Researcher: The target is transcription elongation factor Spt5 from Thermocladium.

Target sequence: MSETEECHFVAIRTVTGQEYNVAMIIKSRIEAMKGPSQSPNFKVPSVVVMPDMPGIVLIETELPYLATSLSQGIKHVRGVVKGKISLSELTKSFEKEVEVNVGDVVEIISGPFKGFKARVIDVNRKNGAARLEIMDASSLVPITISLQHIRRTNQ

Starting minibinder: EIDFYLRFPGFLKPIVFILLPYKEEGDDTYYKIRVPDKNGKIVTFKLKVTPSGNASLFREDDDELVEVGVDANGDLEKVRAKLEDLLQ

Structure prediction before any mutation:
Amino acid sequence: MSETEECHFVAIRTVTGQEYNVAMIIKSRIEAMKGPSQSPNFKVPSVVVMPDMPGIVLIETELPYLATSLSQGIKHVRGVVKGKISLSELTKSFEKEVEVNVGDVVEIISGPFKGFKARVIDVNRKNGAARLEIMDASSLVPITISLQHIRRTNQ
Amino acid sequence: EIDFYLRFPGFLKPIVFILLPYKEEGDDTYYKIRVPDKNGKIVTFKLKVTPSGNASLFREDDDELVEVGVDANGDLEKVRAKLEDLLQ
């Protein structure tokens, strides 16, 4: 379908660790909207929980008001993120196998070392992780960080 | 109720897709899931489930559905495994 890039998600913020429970409540609500005519439940093809997005439940829909309606009154819901997230924006996290080699300089883009530059001293592609030596703090022991949390620098 | 736990390279935990009916045609129920393939290209899969529980997995290519799945005969585990293989 030429409309694949028009698939959108709406993010619901949750208490960290409650994502699946919230998603199942939302699923149950969508299923309860089934009637003889069932039109509304065909507008949400999936509910997605991603491990690298803690506290987030994604509802696949073109109708943002459904996310607000479906999440209303759920104990562990902390809000609905305004706007829609396209499938293209989500695939950045799926495509984030960063090609790095030992000796490369990378920038850490999340976590407590966000913003620091580091030299790659080992890469474990099987686990998707790299061991890094922080360049500004030579006294620190090397740290291990997911490849998804680093960005290759151009220098 | 169809819950797919798909394990992708680089993730320590599976991504959970909770699928809901997308379309009903005759007595068959259809579900869809959109995911990146191994090259990062977004692909759409559709799952057809009959009233007896038989399942067929299709990949959508240029507005055509190409059957790529296993006759699960109500065994969604085989469909899940095939989908993960296609995403390797």

Modeller: Structures and outcomes here are computed, not measured, with each effect coming from a comparison of modelled interfaces.

Researcher: The first variant makes the binder substitutions P21R and E60K. Loop residue P21 rests on target F42, while the binder's E60 has no steady target contact. What happens?

Modeller: The predicted effect is negative, and the binder has no reliable placement. Proline may help shape that loop, but either substitution could be responsible.

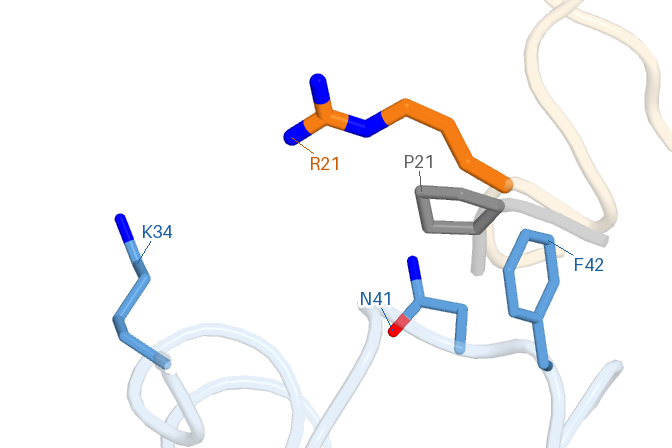
P21R near target K34, N41 and F42, with the old side chain gray, the new one orange and target residues blue. The close-ups each come from a single predicted structure, whose polar contacts are dashed; only those that persist from model to model count as bonds in the text.

Researcher: What about D3F, P36V, E60L and D63G? Binder D3 hydrogen-bonds to target Y20 and forms a salt bridge with K27, and P36 touches target F94. Binder E60 and D63 have no regular partners.

Modeller: Together they are predicted to weaken binding, leaving the pose uncertain. Phenylalanine cannot reproduce aspartate's polar contacts, though that is only one possible cause.

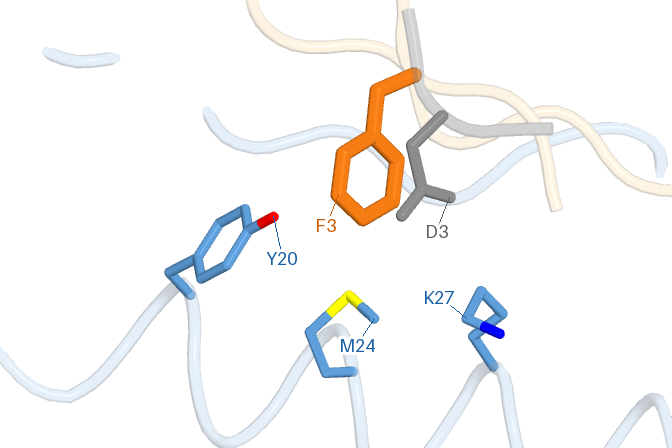
D3F beside target Y20, M24 and K27.

Researcher: Next come K13I, V16T, Y22W and K32M. Binder K13 touches target P51, Y22 grazes F42 and P45, and K32 lies against P45. V16 packs against target Y20 and pairs its backbone with V49.

Modeller: Predicted binding is reduced, and no dependable complex emerges. Threonine adds polarity to a hydrophobic contact and two positive charges disappear, but I cannot separate those effects.

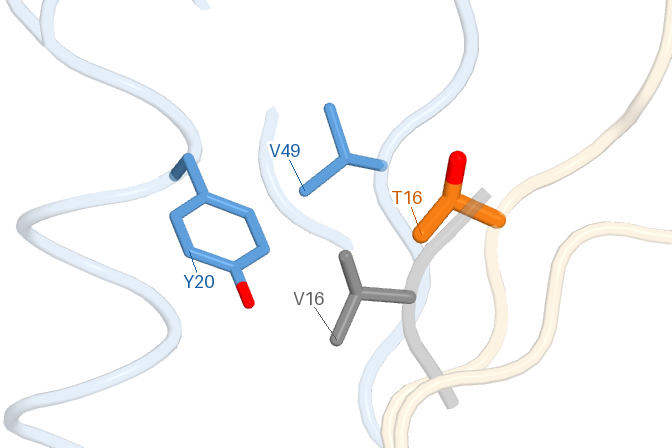
V16T with target Y20 and V49.

Researcher: And F11A with F17P? Binder F11, in a loop, contacts target P51, D52 and F94. F17, on the binder's second strand, covers target V48.

Modeller: This pair is predicted to destabilize the complex, and its geometry is unresolved. Both aromatic rings are lost, and proline probably distorts a strand that pairs with the target.

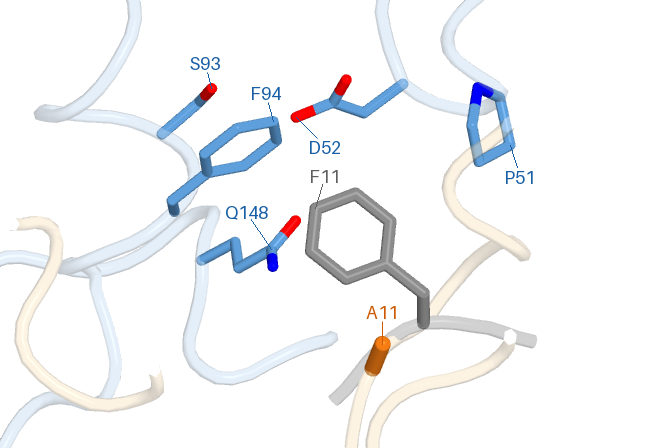
F11A overlaid on the earlier pose, near target P51, D52 and F94.

Researcher: Suppose the binder takes F17K, L19E, E24Q and E60S. F17 sits on target V48, L19 brushes P45 and S46, and E24 meets F42. Binder E60 has no lasting contact.

Modeller: The predicted effect is strongly negative, with no trustworthy pose. Putting charges at 17 and 19 may spoil a hydrophobic face of the strand, since burying a charge means stripping away its water.

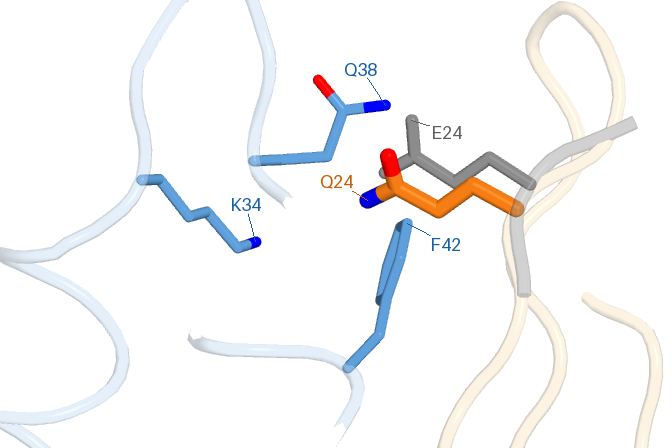
E24Q overlaid on the earlier pose, near target K34, Q38 and F42.

Researcher: How do R34I and P36L fare? Both lie on the binder's fourth strand, R34 against target C7 and L87, and P36 against F94.

Modeller: They are predicted to weaken binding, and the binder's position becomes unclear. Extra hydrophobicity seems insufficient here, perhaps because arginine's reach or proline's shape matters.

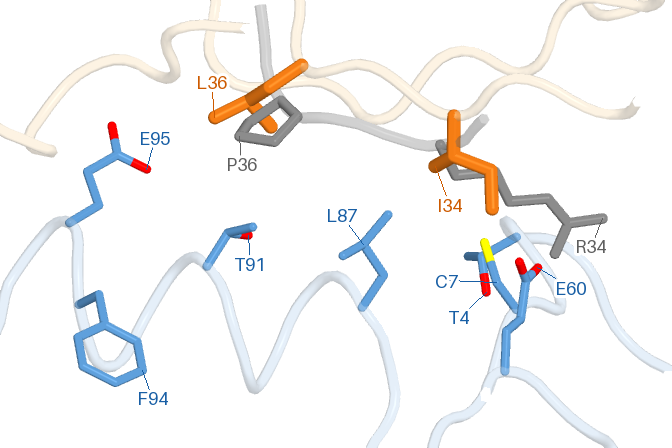
R34I and P36L near target C7, L87, T91 and F94.

Researcher: Now take P14V, F17G, I18D and G40K. Binder P14 and G40 only skim target P51 and E95, respectively, and F17 covers V48. I18 nestles among target A23, M24, K27 and V47, bonding to V47's backbone.

Modeller: Predicted binding is greatly reduced, without a credible arrangement of the chains. Glycine removes packing and loosens the strand, while aspartate puts charge into a largely nonpolar pocket. Both are plausible causes.

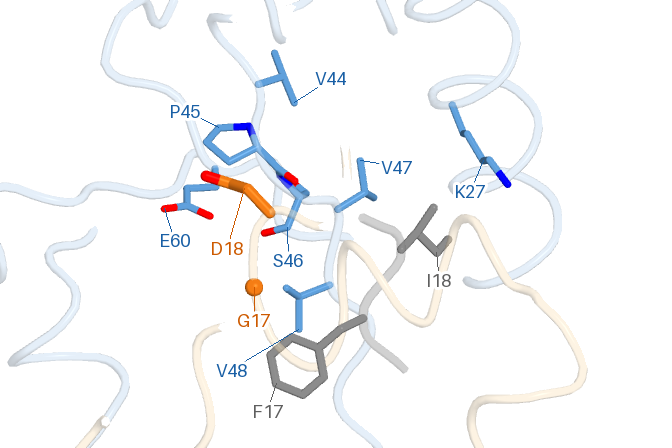
I18D and F17G overlaid on the earlier pose, near target K27, V47 and V48.

Researcher: What of Y22V and E24V, on the binder's third strand? Y22 lightly touches target F42 and P45, and E24 rests on F42.

Modeller: They are predicted to stabilize the complex substantially, so this variant becomes the running best. V22 now packs against target P45, while V24 has no steady partner. Binder F11 and I15 lose contact with target P51, and I42 with T91. The contacts hardly explain so large a gain, though valine's preference for strands may help.

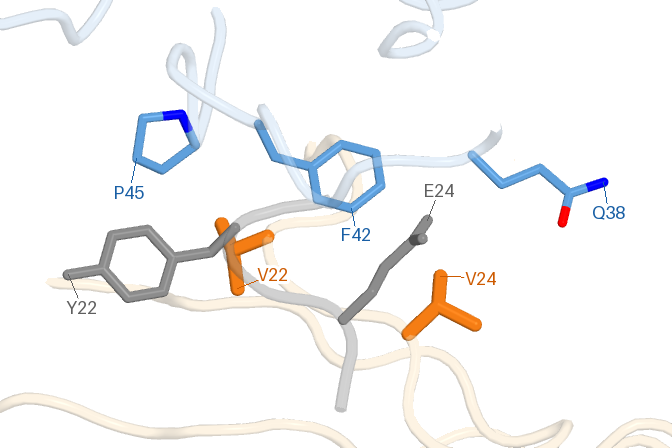
Y22V and E24V near target Q38, F42 and P45.

Researcher: On that background, consider L12Q, I18K, L20F and V35F. Binder L12 has no regular contact, and V35 grazes target L87. I18 touches target Y20, A23, M24, K27 and V47, while L20 touches K27, I30, E31 and V44. Their backbones bond to V47 and P45, respectively.

Modeller: The predicted effect is sharply negative, and the docking is uncertain. Lysine brings charge into the pocket beside target K27, and phenylalanine may crowd position 20. Both variants with a charge at 18 fare badly, although neither isolates it.

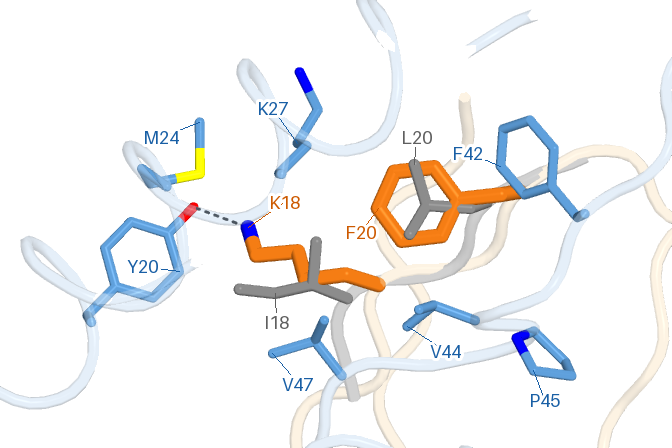
L20F and I18K near target M24, K27, V44 and V47.

Researcher: What do K13R and V16F do? Binder K13 lies on target P51, and V16 touches Y20 while pairing with V49's backbone.

Modeller: Predicted binding is reduced. R13 still touches P51, and F16 keeps the backbone bond while packing against target Y20, M24 and V49. Binder Y5 gains contact with Y20, but D3 and I18 lose theirs, and L20 leaves target K27. The larger ring may gain its packing at its neighbours' expense.

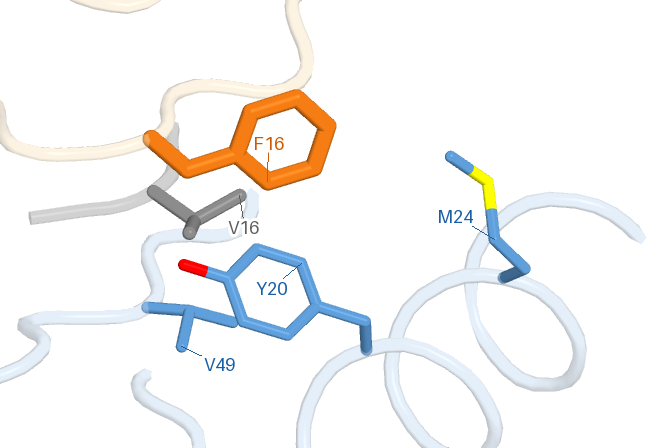
V16F with target Y20, M24 and V49.

Researcher: And if K13R and V16F come with E1S and K32R? In the running best, K13 and V16 sit as before, binder E1 touches target K27, and K32 just reaches P45.

Modeller: This combination is predicted to strengthen binding and becomes the running best. S1 stays against K27 and hydrogen-bonds to target E31. R32 packs on P45 and forms a salt bridge with the target's E60. R13 now bonds to P51's backbone and forms a salt bridge with target D52, while F16 packs as in the previous variant. Binder D3 and I18 again lose Y20, and F11 loses D52.

Comparing the two variants credits E1S, K32R or both. Serine probably relieves repulsion from E31, and arginine may reach an acidic partner that lysine misses.

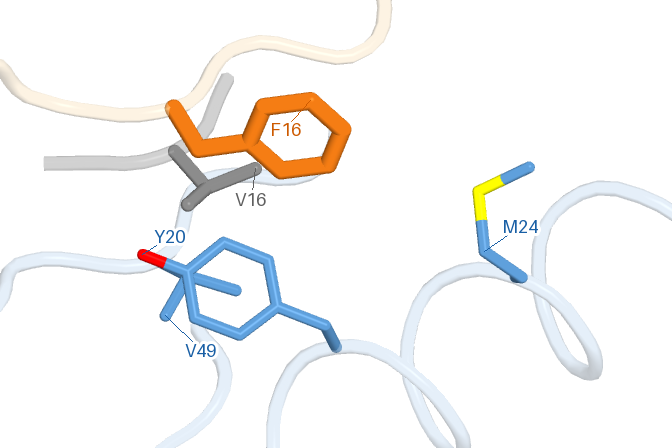
V16F in this variant, beside target Y20, M24 and V49.

Researcher: Next are F16M and V22Y. Binder F16 covers target Y20, M24 and V49, and V22 sits on P45.

Modeller: Predicted binding is essentially unchanged, so the running best stays. M16 keeps the same partners and backbone bond, suggesting that a ring is unnecessary there. Y22 only skims target F42 and P45. Tolerance of its return hints that E24V mattered in the earlier gain, though F16M could be masking a cost.

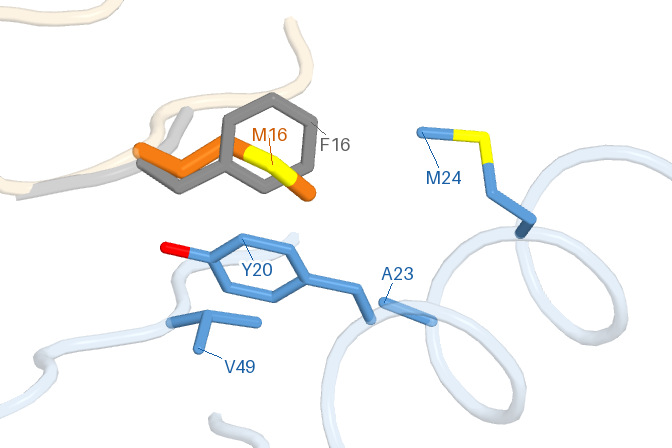
F16M among target Y20, A23, M24 and V49.

Researcher: How about D3Y and L20I? Binder D3 now barely reaches target M24, while L20 packs against I30 and bonds to P45's backbone.

Modeller: The pair is predicted to destabilize the complex. Yet Y3 packs against target M24 and K27 and hydrogen-bonds to K27, and I20 retains leucine's contacts. These contacts do not explain the loss. Isoleucine's branching may fit less well, or the negative charge near K27 may be missed.

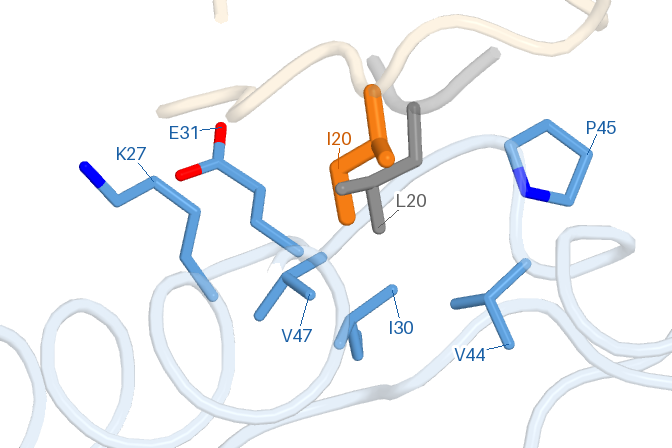
L20I near target K27, I30, V44 and P45.

Researcher: Take S1E, D3V, P21W and P36H. Binder S1 touches target K27 and bonds to E31, D3 grazes M24, P21 has no steady partner, and P36 now rests on T91.

Modeller: These are predicted to weaken binding severely, and no pose is convincing. Restoring glutamate may repel target E31, but losing two prolines could also disturb the binder's shape.

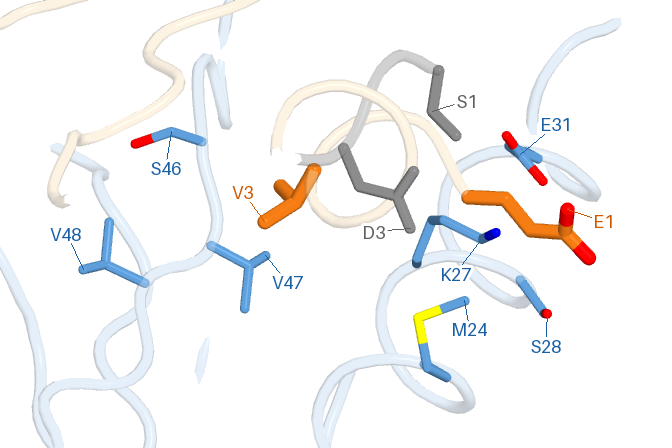
S1E and D3V overlaid on the earlier pose, near target M24, K27 and E31.

Researcher: What follows from L19M, P21G, K23F and R34E? Binder L19 brushes target P45 and S46, P21 lacks a partner, K23 skims F42, and R34 touches C7.

Modeller: The predicted effect is strongly negative, with the binding mode undetermined. Reversing the charge at 34 may repel the target's nearby E60, and glycine may loosen the loop. Neither is tested alone.

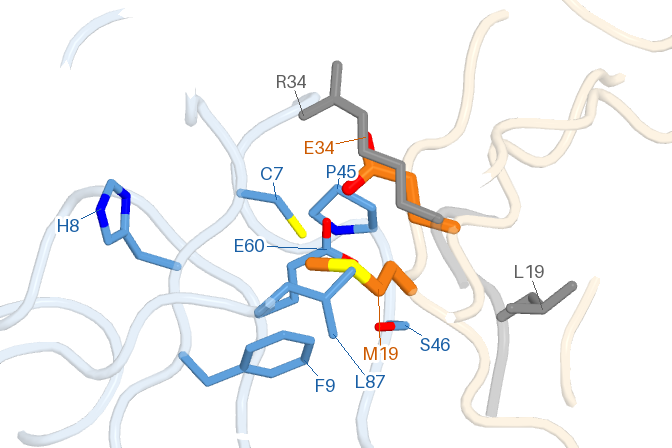
R34E and L19M overlaid on the earlier pose, near target C7, P45, S46 and E60.

Researcher: Which design is best overall, and what does this target want?

Modeller: It carries E1S, K13R, V16F, Y22V, E24V and K32R. Its interface is confidently modelled, and predicted binding is greatly improved over the start.

Final sequence: SIDFYLRFPGFLRPIFFILLPVKVEGDDTYYRIRVPDKNGKIVTFKLKVTPSGNASLFREDDDELVEVGVDANGDLEKVRAKLEDLLQ

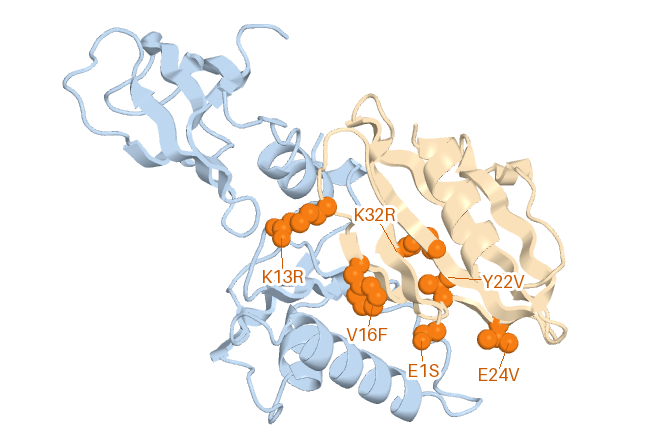
The final complex, with the target pale blue, the binder pale orange and side chains that differ from the start as orange spheres.

The predictions favor a hydrophobic binder strand whose residues 16, 18 and 20 pair with the backbone of target V49, V47 and P45. Position 16 takes phenylalanine or methionine against target Y20 and M24. F17 covers target V48, I18 fills the pocket by A23 and V47, and L20 meets I30. Binder F11 and I15 add packing on target F94 and M50, with valines at 22 and 24 on the adjoining strand.

Around that core, they favor a combination of serine at 1 facing target E31 and arginines at 13 and 32 facing target D52 and E60. They disfavor variants that put charge, proline or glycine into the pairing strand, or that replace binder D3, P21, R34 or P36. Every variant combines substitutions, so these preferences for individual positions remain inferences.